The target is a transporter, or possibly a single domain of one. The site is the exposed edge of a β-strand and the helix beside it, approached here by a 93-residue minibinder. Nothing was measured in the lab: all structures and binding effects are computed predictions.

Target sequence: MSESVYKVIELVGTSPNSWEEAAKNAVQTASKTLKDLRVAEITKLDMKVEDGKVTAYRARVNLSFKYVG

Starting binder: QSLAEKAVAILIELAKAQAEDGRKSSPAFKSLLSSAKSELKDLIKEAAAGGGGDDDDLATIKKLADAVNRIESIEKVKEPDGDTLIFTPKKSS

Here is the predicted structure of the unmutated complex.
Amino acid sequence: MSESVYKVIELVGTSPNSWEEAAKNAVQTASKTLKDLRVAEITKLDMKVEDGKVTAYRARVNLSFKYVG
Amino acid sequence: QSLAEKAVAILIELAKAQAEDGRKSSPAFKSLLSSAKSELKDLIKEAAAGGGGDDDDLATIKKLADAVNRIESIEKVKEPDGDTLIFTPKKSS
């Protein structure tokens, strides 16, 4: 039987420019310390609205990577 | 009152309508979503035609139109420093 175990963590990336940049920031930061990153699933997108203007973009991401326990 | 602000207002009304319905991806919500897409297309044309908006307005409106095409639900949450619009993407297969 396969014995691989993967851990899923949730990160929220942010950006003043775009959701794509927000998600990339989260993935890049996680990639510095995590092994065998397999999947980045965007579960929610949000934007902050102040006085009718978009002031921030956030991407909530589930990252899956190999867990060595 | 920029074109991008009008586009945000369209999404806020969509979120309010979904909150009234209480369901994700209902037929009624999908009809409202279709209407919102049409309004966003009109705003894109107006922004591209060089109205009072700038390139940032056009880019913002296009992002909102793309989001509307890819979501199953939208929520508005009131926070002390403003509103947050939360988009739940459709599951990809």

In the starting model, the binder's second strand paired with the target's edge through backbone hydrogen bonds to Leu45, Met47 and Val49. Its first helix lay by target Val49, Gly52 and Lys53, and its third helix by Trp19 and Tyr57. Each mutant was compared with the incumbent, the best design up to that point. Swaps always refer to the binder.

The first mutant was E79D+P89L. Binder Glu79, in the first strand, formed a salt bridge with target Lys48, and Pro89, in the second, rested against Thr43. The predicted verdict was improved binding, and this became the incumbent. Asp79 kept the salt bridge, while Leu89 contacted target Ile42, Thr43 and Leu45 and made a backbone hydrogen bond with Thr43. Proline has no amide hydrogen to donate, so replacing it plausibly extended the strand pairing, though neither swap was tried alone.

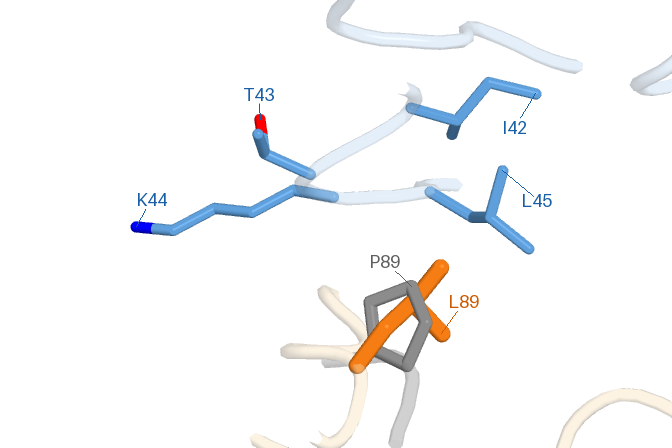
P89L beside target Ile42, Thr43, Lys44 and Leu45, with the old side chain gray, the new one orange and target residues blue. In every panel, a dashed line is a polar contact in that particular model; only those that persist from model to model count as bonds in the text.

D79Q+I86K changed the binder's Asp79, partner of target Lys48, and its second-strand Ile86, which lay against Asp46. Predicted binding diminished. The mutant could not be placed reliably, so its contacts were unknown. Glutamine cannot form a salt bridge, and lysine favors strands less than isoleucine does; either could have mattered.

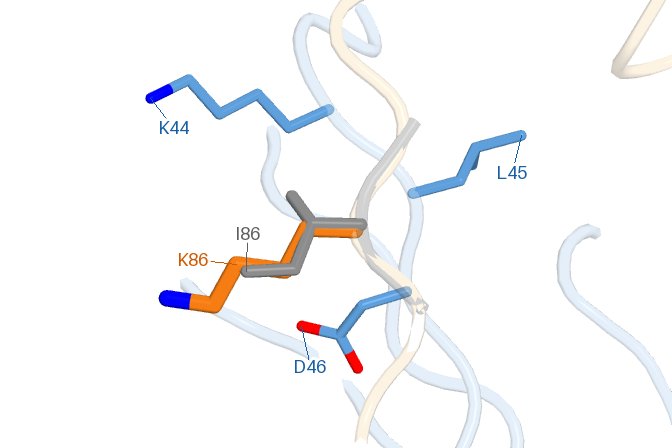
I86K with target Lys44, Leu45 and Asp46.

In D81N+L89F, the binder's loop residue Asp81 had paired with target Lys48 while sitting near the like-charged Glu50, and Leu89 had touched Ile42, Thr43 and Leu45. With both swaps introduced, the computed verdict was impairment. Asn81 lay against Glu50 with no salt bridge, and Phe89 touched Lys44 and Leu45 but lost the backbone bond to Thr43. Removing the charge repulsion apparently did not make up for those losses.

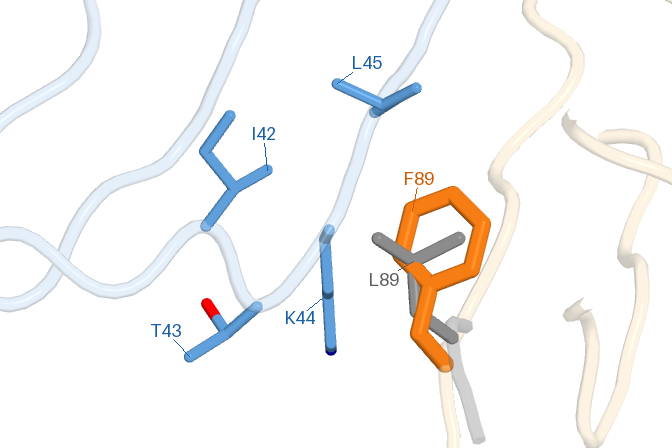
L89F with target Ile42, Thr43, Lys44 and Leu45.

K63Q+F87A involved binder Lys63, on the third helix against target Ser18, Trp19 and Tyr57, and Phe87, which covered Trp19, Leu45 and Met47 from the second strand and bonded to the Leu45 backbone. Introducing the pair was predicted to weaken binding greatly, and no trustworthy complex emerged. I suspect the missing ring, since a methyl group cannot fill the same hydrophobic patch, but Gln63 may have contributed.

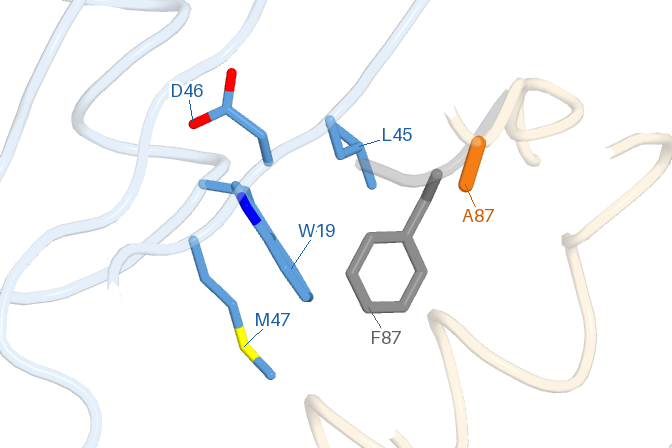
F87A, laid onto the earlier design's pose, with target Trp19, Leu45, Asp46 and Met47.

L11R+D83K replaced the binder's first-helix Leu11, which only grazed target Met47, and its second-strand Asp83, whose backbone bonded to Val49. My guess from the prediction is that the pair weakened binding severely. The binding geometry was unresolved. Arginine would have brought charge into a greasy spot, and Lys83 might have been repelled by the target's nearby Lys48.

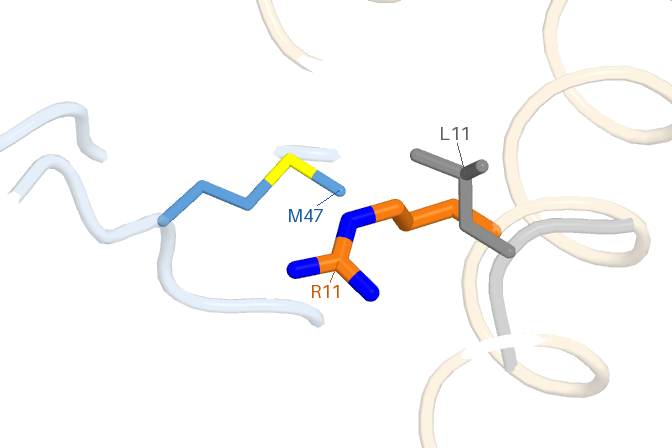
L11R, laid onto the earlier design's pose, beside target Met47.

L85M was a single swap in the middle of the pairing strand, where binder Leu85 bonded to the backbone of target Met47 and nestled against Met47 and Val49. All told, the variant was predicted to bind far more weakly, with no dependable docking arrangement. Methionine is also hydrophobic and offers the same backbone, so leucine's branched, less flexible shape was probably what suited this spot.

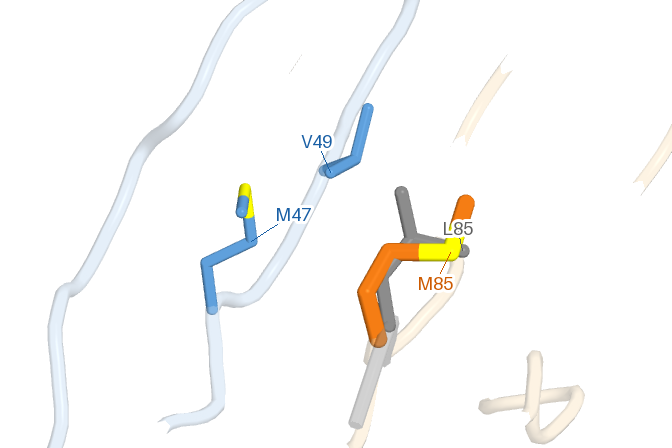
L85M with target Met47 and Val49.

E5H+I12S altered the binder's first helix, where Glu5 leaned on target Lys53 and Ile12 brushed Val49. The computed verdict was sharply reduced binding, and the model could not settle on a placement. Histidine gave up a negative charge beside a lysine, while serine removed hydrophobic bulk that may have supported the binder's own fold.

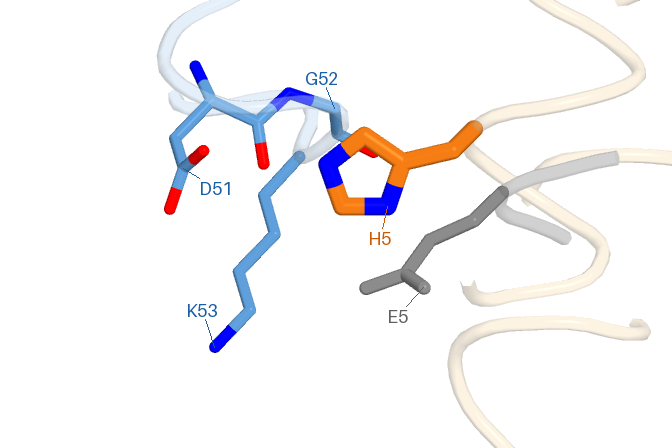
E5H with target Asp51, Gly52 and Lys53.

K63N+T84I changed binder Lys63, still against target Ser18, Trp19 and Tyr57, and second-strand Thr84, which touched Asp46. Binding diminished in the prediction, and the pose was uncertain. Asparagine is a poor helix former, and isoleucine would have set a purely nonpolar group beside an acid, but the two effects could not be separated.

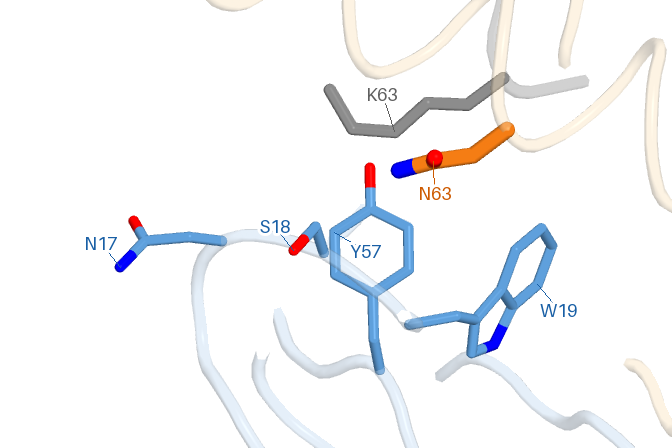
K63N with target Asn17, Ser18, Trp19 and Tyr57.

L11I exchanged the binder leucine at the fringe of target Met47 for its isomer. The modelled verdict was impairment, without a credible bound structure. Such a faint contact did not explain the result. Isoleucine branches closer to the backbone, so it may have disturbed how the first helix fitted against the rest of the binder.

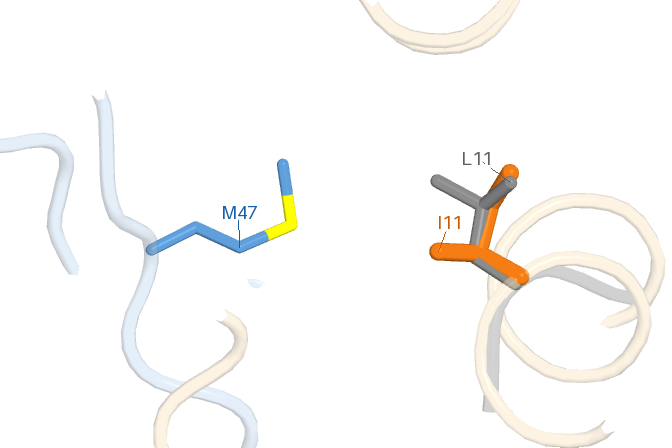
L11I beside target Met47.

L11W+I86Y put aromatic rings in place of binder Leu11, which skimmed target Met47, and Ile86, which contacted Asp46. Binding was predicted to weaken greatly, and the complex was too uncertain to read. Crowding was one possibility. Charged, isomeric and bulky replacements for Leu11 had now all appeared in losing mutants, suggesting a need for leucine's shape, although only isoleucine was tested alone.

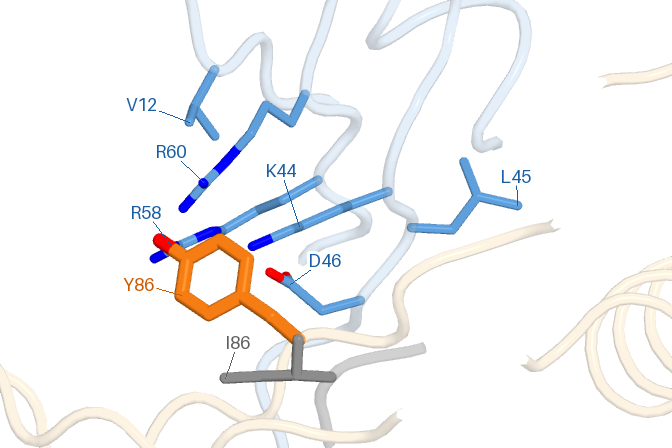
I86Y with target Val12, Lys44, Leu45, Asp46, Arg58 and Arg60.

T60I changed a third-helix residue of the binder that had made only glancing contact with target Tyr57. Going by the prediction, my guess is that it strengthened binding, and it took over as the incumbent. Ile60 reached target Val54 and binder Thr88 picked up Lys44, although binder Leu85 and Phe87 lost their side-chain contacts with Met47. Trading a hydroxyl for more hydrocarbon likely gave the helix a better hydrophobic foothold.

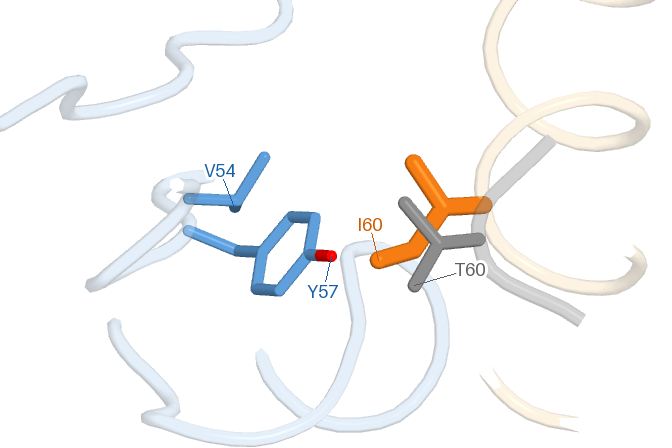
T60I with target Val54 and Tyr57.

K63A+I74V shortened binder Lys63, which lay against target Ser18, Trp19 and Tyr57, and first-strand Ile74, which had no consistent target contact. All told, the variant was predicted to bind more strongly, and it became the incumbent, carrying the earlier E79D, P89L and T60I.

The binder shifted on the target. Ala63 now touched target Ile42, and Ile60 lay along the target helix at Glu20, Ala23, Lys24 and Val27. Binder Val8, Leu11 and Leu40 gained contacts with Gly52, Met47 and Trp19, respectively, while binder Leu64 left Met47, Ala67 left Trp19 and Ile86 left Asp46. A small, helix-friendly alanine may have let the third helix reseat. Val74 stayed off the interface, but an indirect contribution could not be excluded.

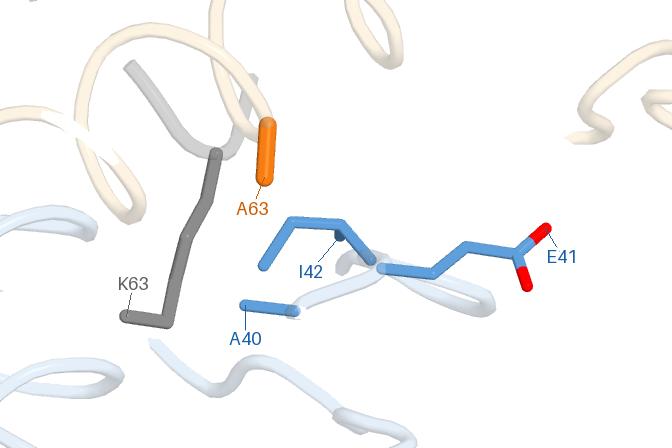
K63A, with the old binder laid onto the new pose, beside target Ala40, Glu41 and Ile42.

I60V+D83R trimmed binder Ile60 in that seat on the target helix and reversed the charge of Asp83, which bonded to the Val49 backbone. The predicted verdict was greatly reduced binding. Val60 kept target Ala23, Lys24 and Val27 but lost Glu20, and Arg83 kept the backbone bond. Binder Ala63 gained target Ala40, but binder Glu5 came away from Lys53, and Val8 from Val49 and Gly52. A poorer fit at 60 or, as with Lys83, positive charge near the target's lysines could have been responsible.

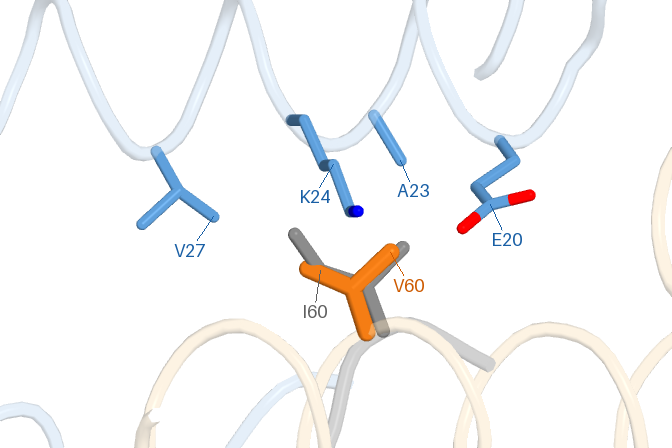
I60V with target Glu20, Ala23, Lys24 and Val27.

L43Y+A63P replaced the binder's second-helix Leu43, which hardly reached target Tyr57, and Ala63, which sat on Ile42. Computed binding diminished. Yet Tyr43 contacted target Ser18 and Tyr57, and Pro63 touched Val39 as well as Ile42, so the contacts did not explain the drop. Proline interrupts a helix's hydrogen bonding, and that may have outweighed the added surface.

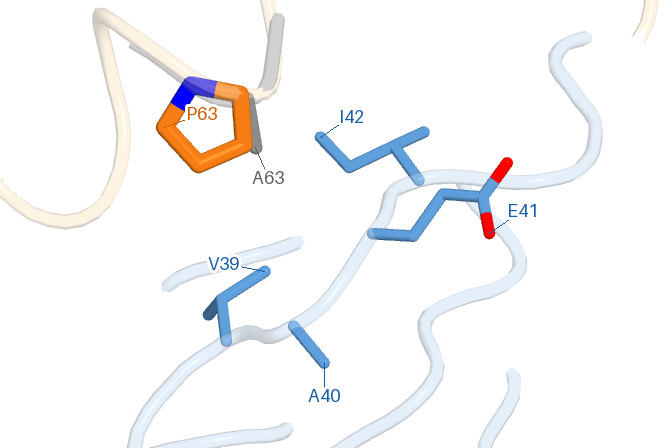
A63P with target Val39, Ala40, Glu41 and Ile42.

A63V+L85A enlarged the binder residue facing target Ile42 and shrank Leu85, which paired with the Met47 backbone and covered Met47 and Val49. The predicted verdict was severe impairment, with no convincing pose. Alanine probably left a gap at 85, consistent with the sensitivity seen in L85M, and valine may also have crowded the third helix.

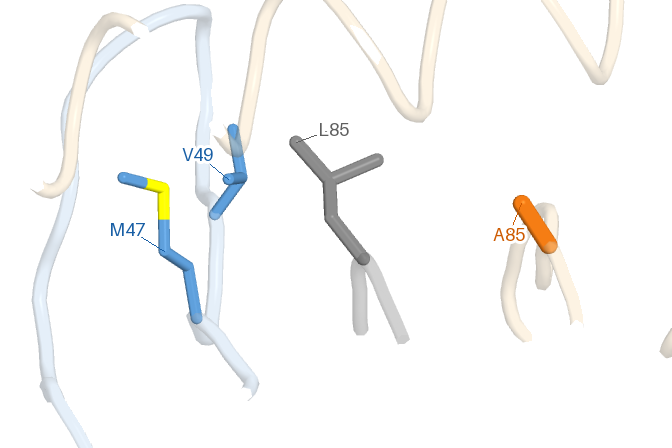
L85A, laid onto the earlier design's pose, with target Met47 and Val49.

I60N changed only the binder isoleucine lying against target Glu20, Ala23, Lys24 and Val27. Binding was predicted to weaken greatly, and the mutant's position could not be established. Asparagine is similar in size but polar, a likely mismatch for alanine, valine and the hydrocarbon stems of the charged residues. This agreed with isoleucine's earlier advantage over threonine.

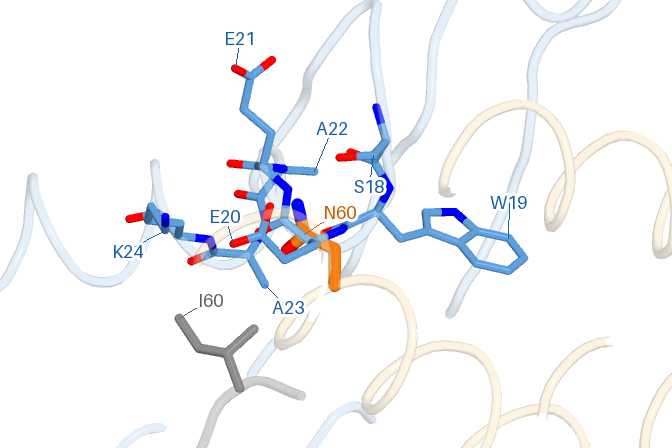
I60N, laid onto the earlier design's pose, with target Ser18 through Lys24, including Trp19, Glu20 and Ala23.

D56E+A67F enlarged two residues of the binder's third helix: Asp56, which just grazed target Val27, and Ala67, which touched Ile42. My guess, based on the computation, is that the pair weakened binding drastically. No reliable complex was obtained. A phenyl ring probably did not fit where a methyl group already reached the target, though Glu56 was not tested separately.

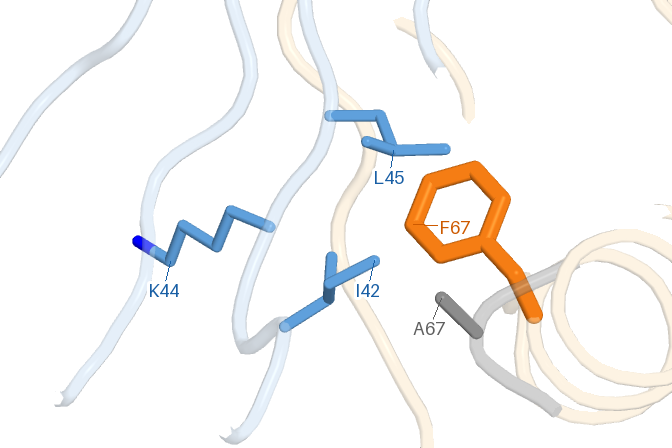
A67F with target Ile42, Lys44 and Leu45.

The best design overall was therefore T60I+K63A+I74V+E79D+P89L. It was predicted to bind far better than the start, with a confidently modelled interface.

Final binder: QSLAEKAVAILIELAKAQAEDGRKSSPAFKSLLSSAKSELKDLIKEAAAGGGGDDDDLAIIKALADAVNRIESVEKVKDPDGDTLIFTLKKSS

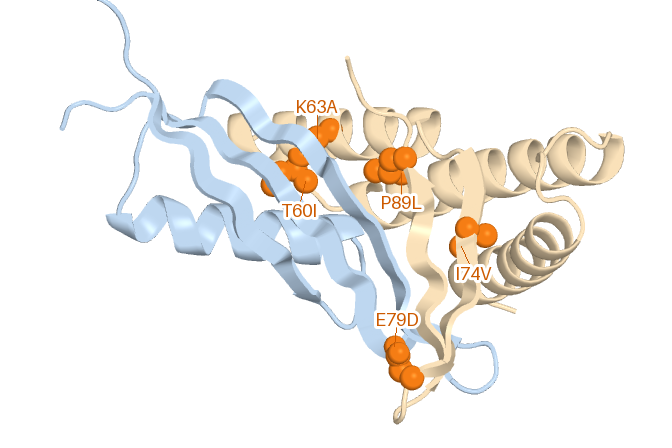
The whole final complex, with the target pale blue, the binder pale orange and side chains that differ from the start as orange spheres.

For this target, the predictions favored a binder strand pairing through positions 83, 85 and 87 with target Val49, Met47 and Leu45. That strand did best with leucine at 85 against Met47 and Val49, and phenylalanine at 87 over Trp19, Leu45 and Met47. Leucine at 89 appeared in the winning line, although its backbone bond to Thr43 was absent from the final model.

On the binder's third helix, they favored hydrophobic isoleucine at 60 against the target helix and small alanines at 63 and 67 facing Ile42. Binder Leu40 and Leu64 also covered Trp19, while Val8 and Leu11 met Val49 and Met47. Around the rim, binder Asp79 and Asp57 formed salt bridges with target Lys48 and Lys24.

They argued most directly against a polar residue at 60 and against even conservative swaps at Leu11 or Leu85. Paired swaps gave less certain reasons to avoid positive charge at 83, loss of the acids near target Lys48, loss of the ring at 87, and bulk or proline where the third helix met Ile42.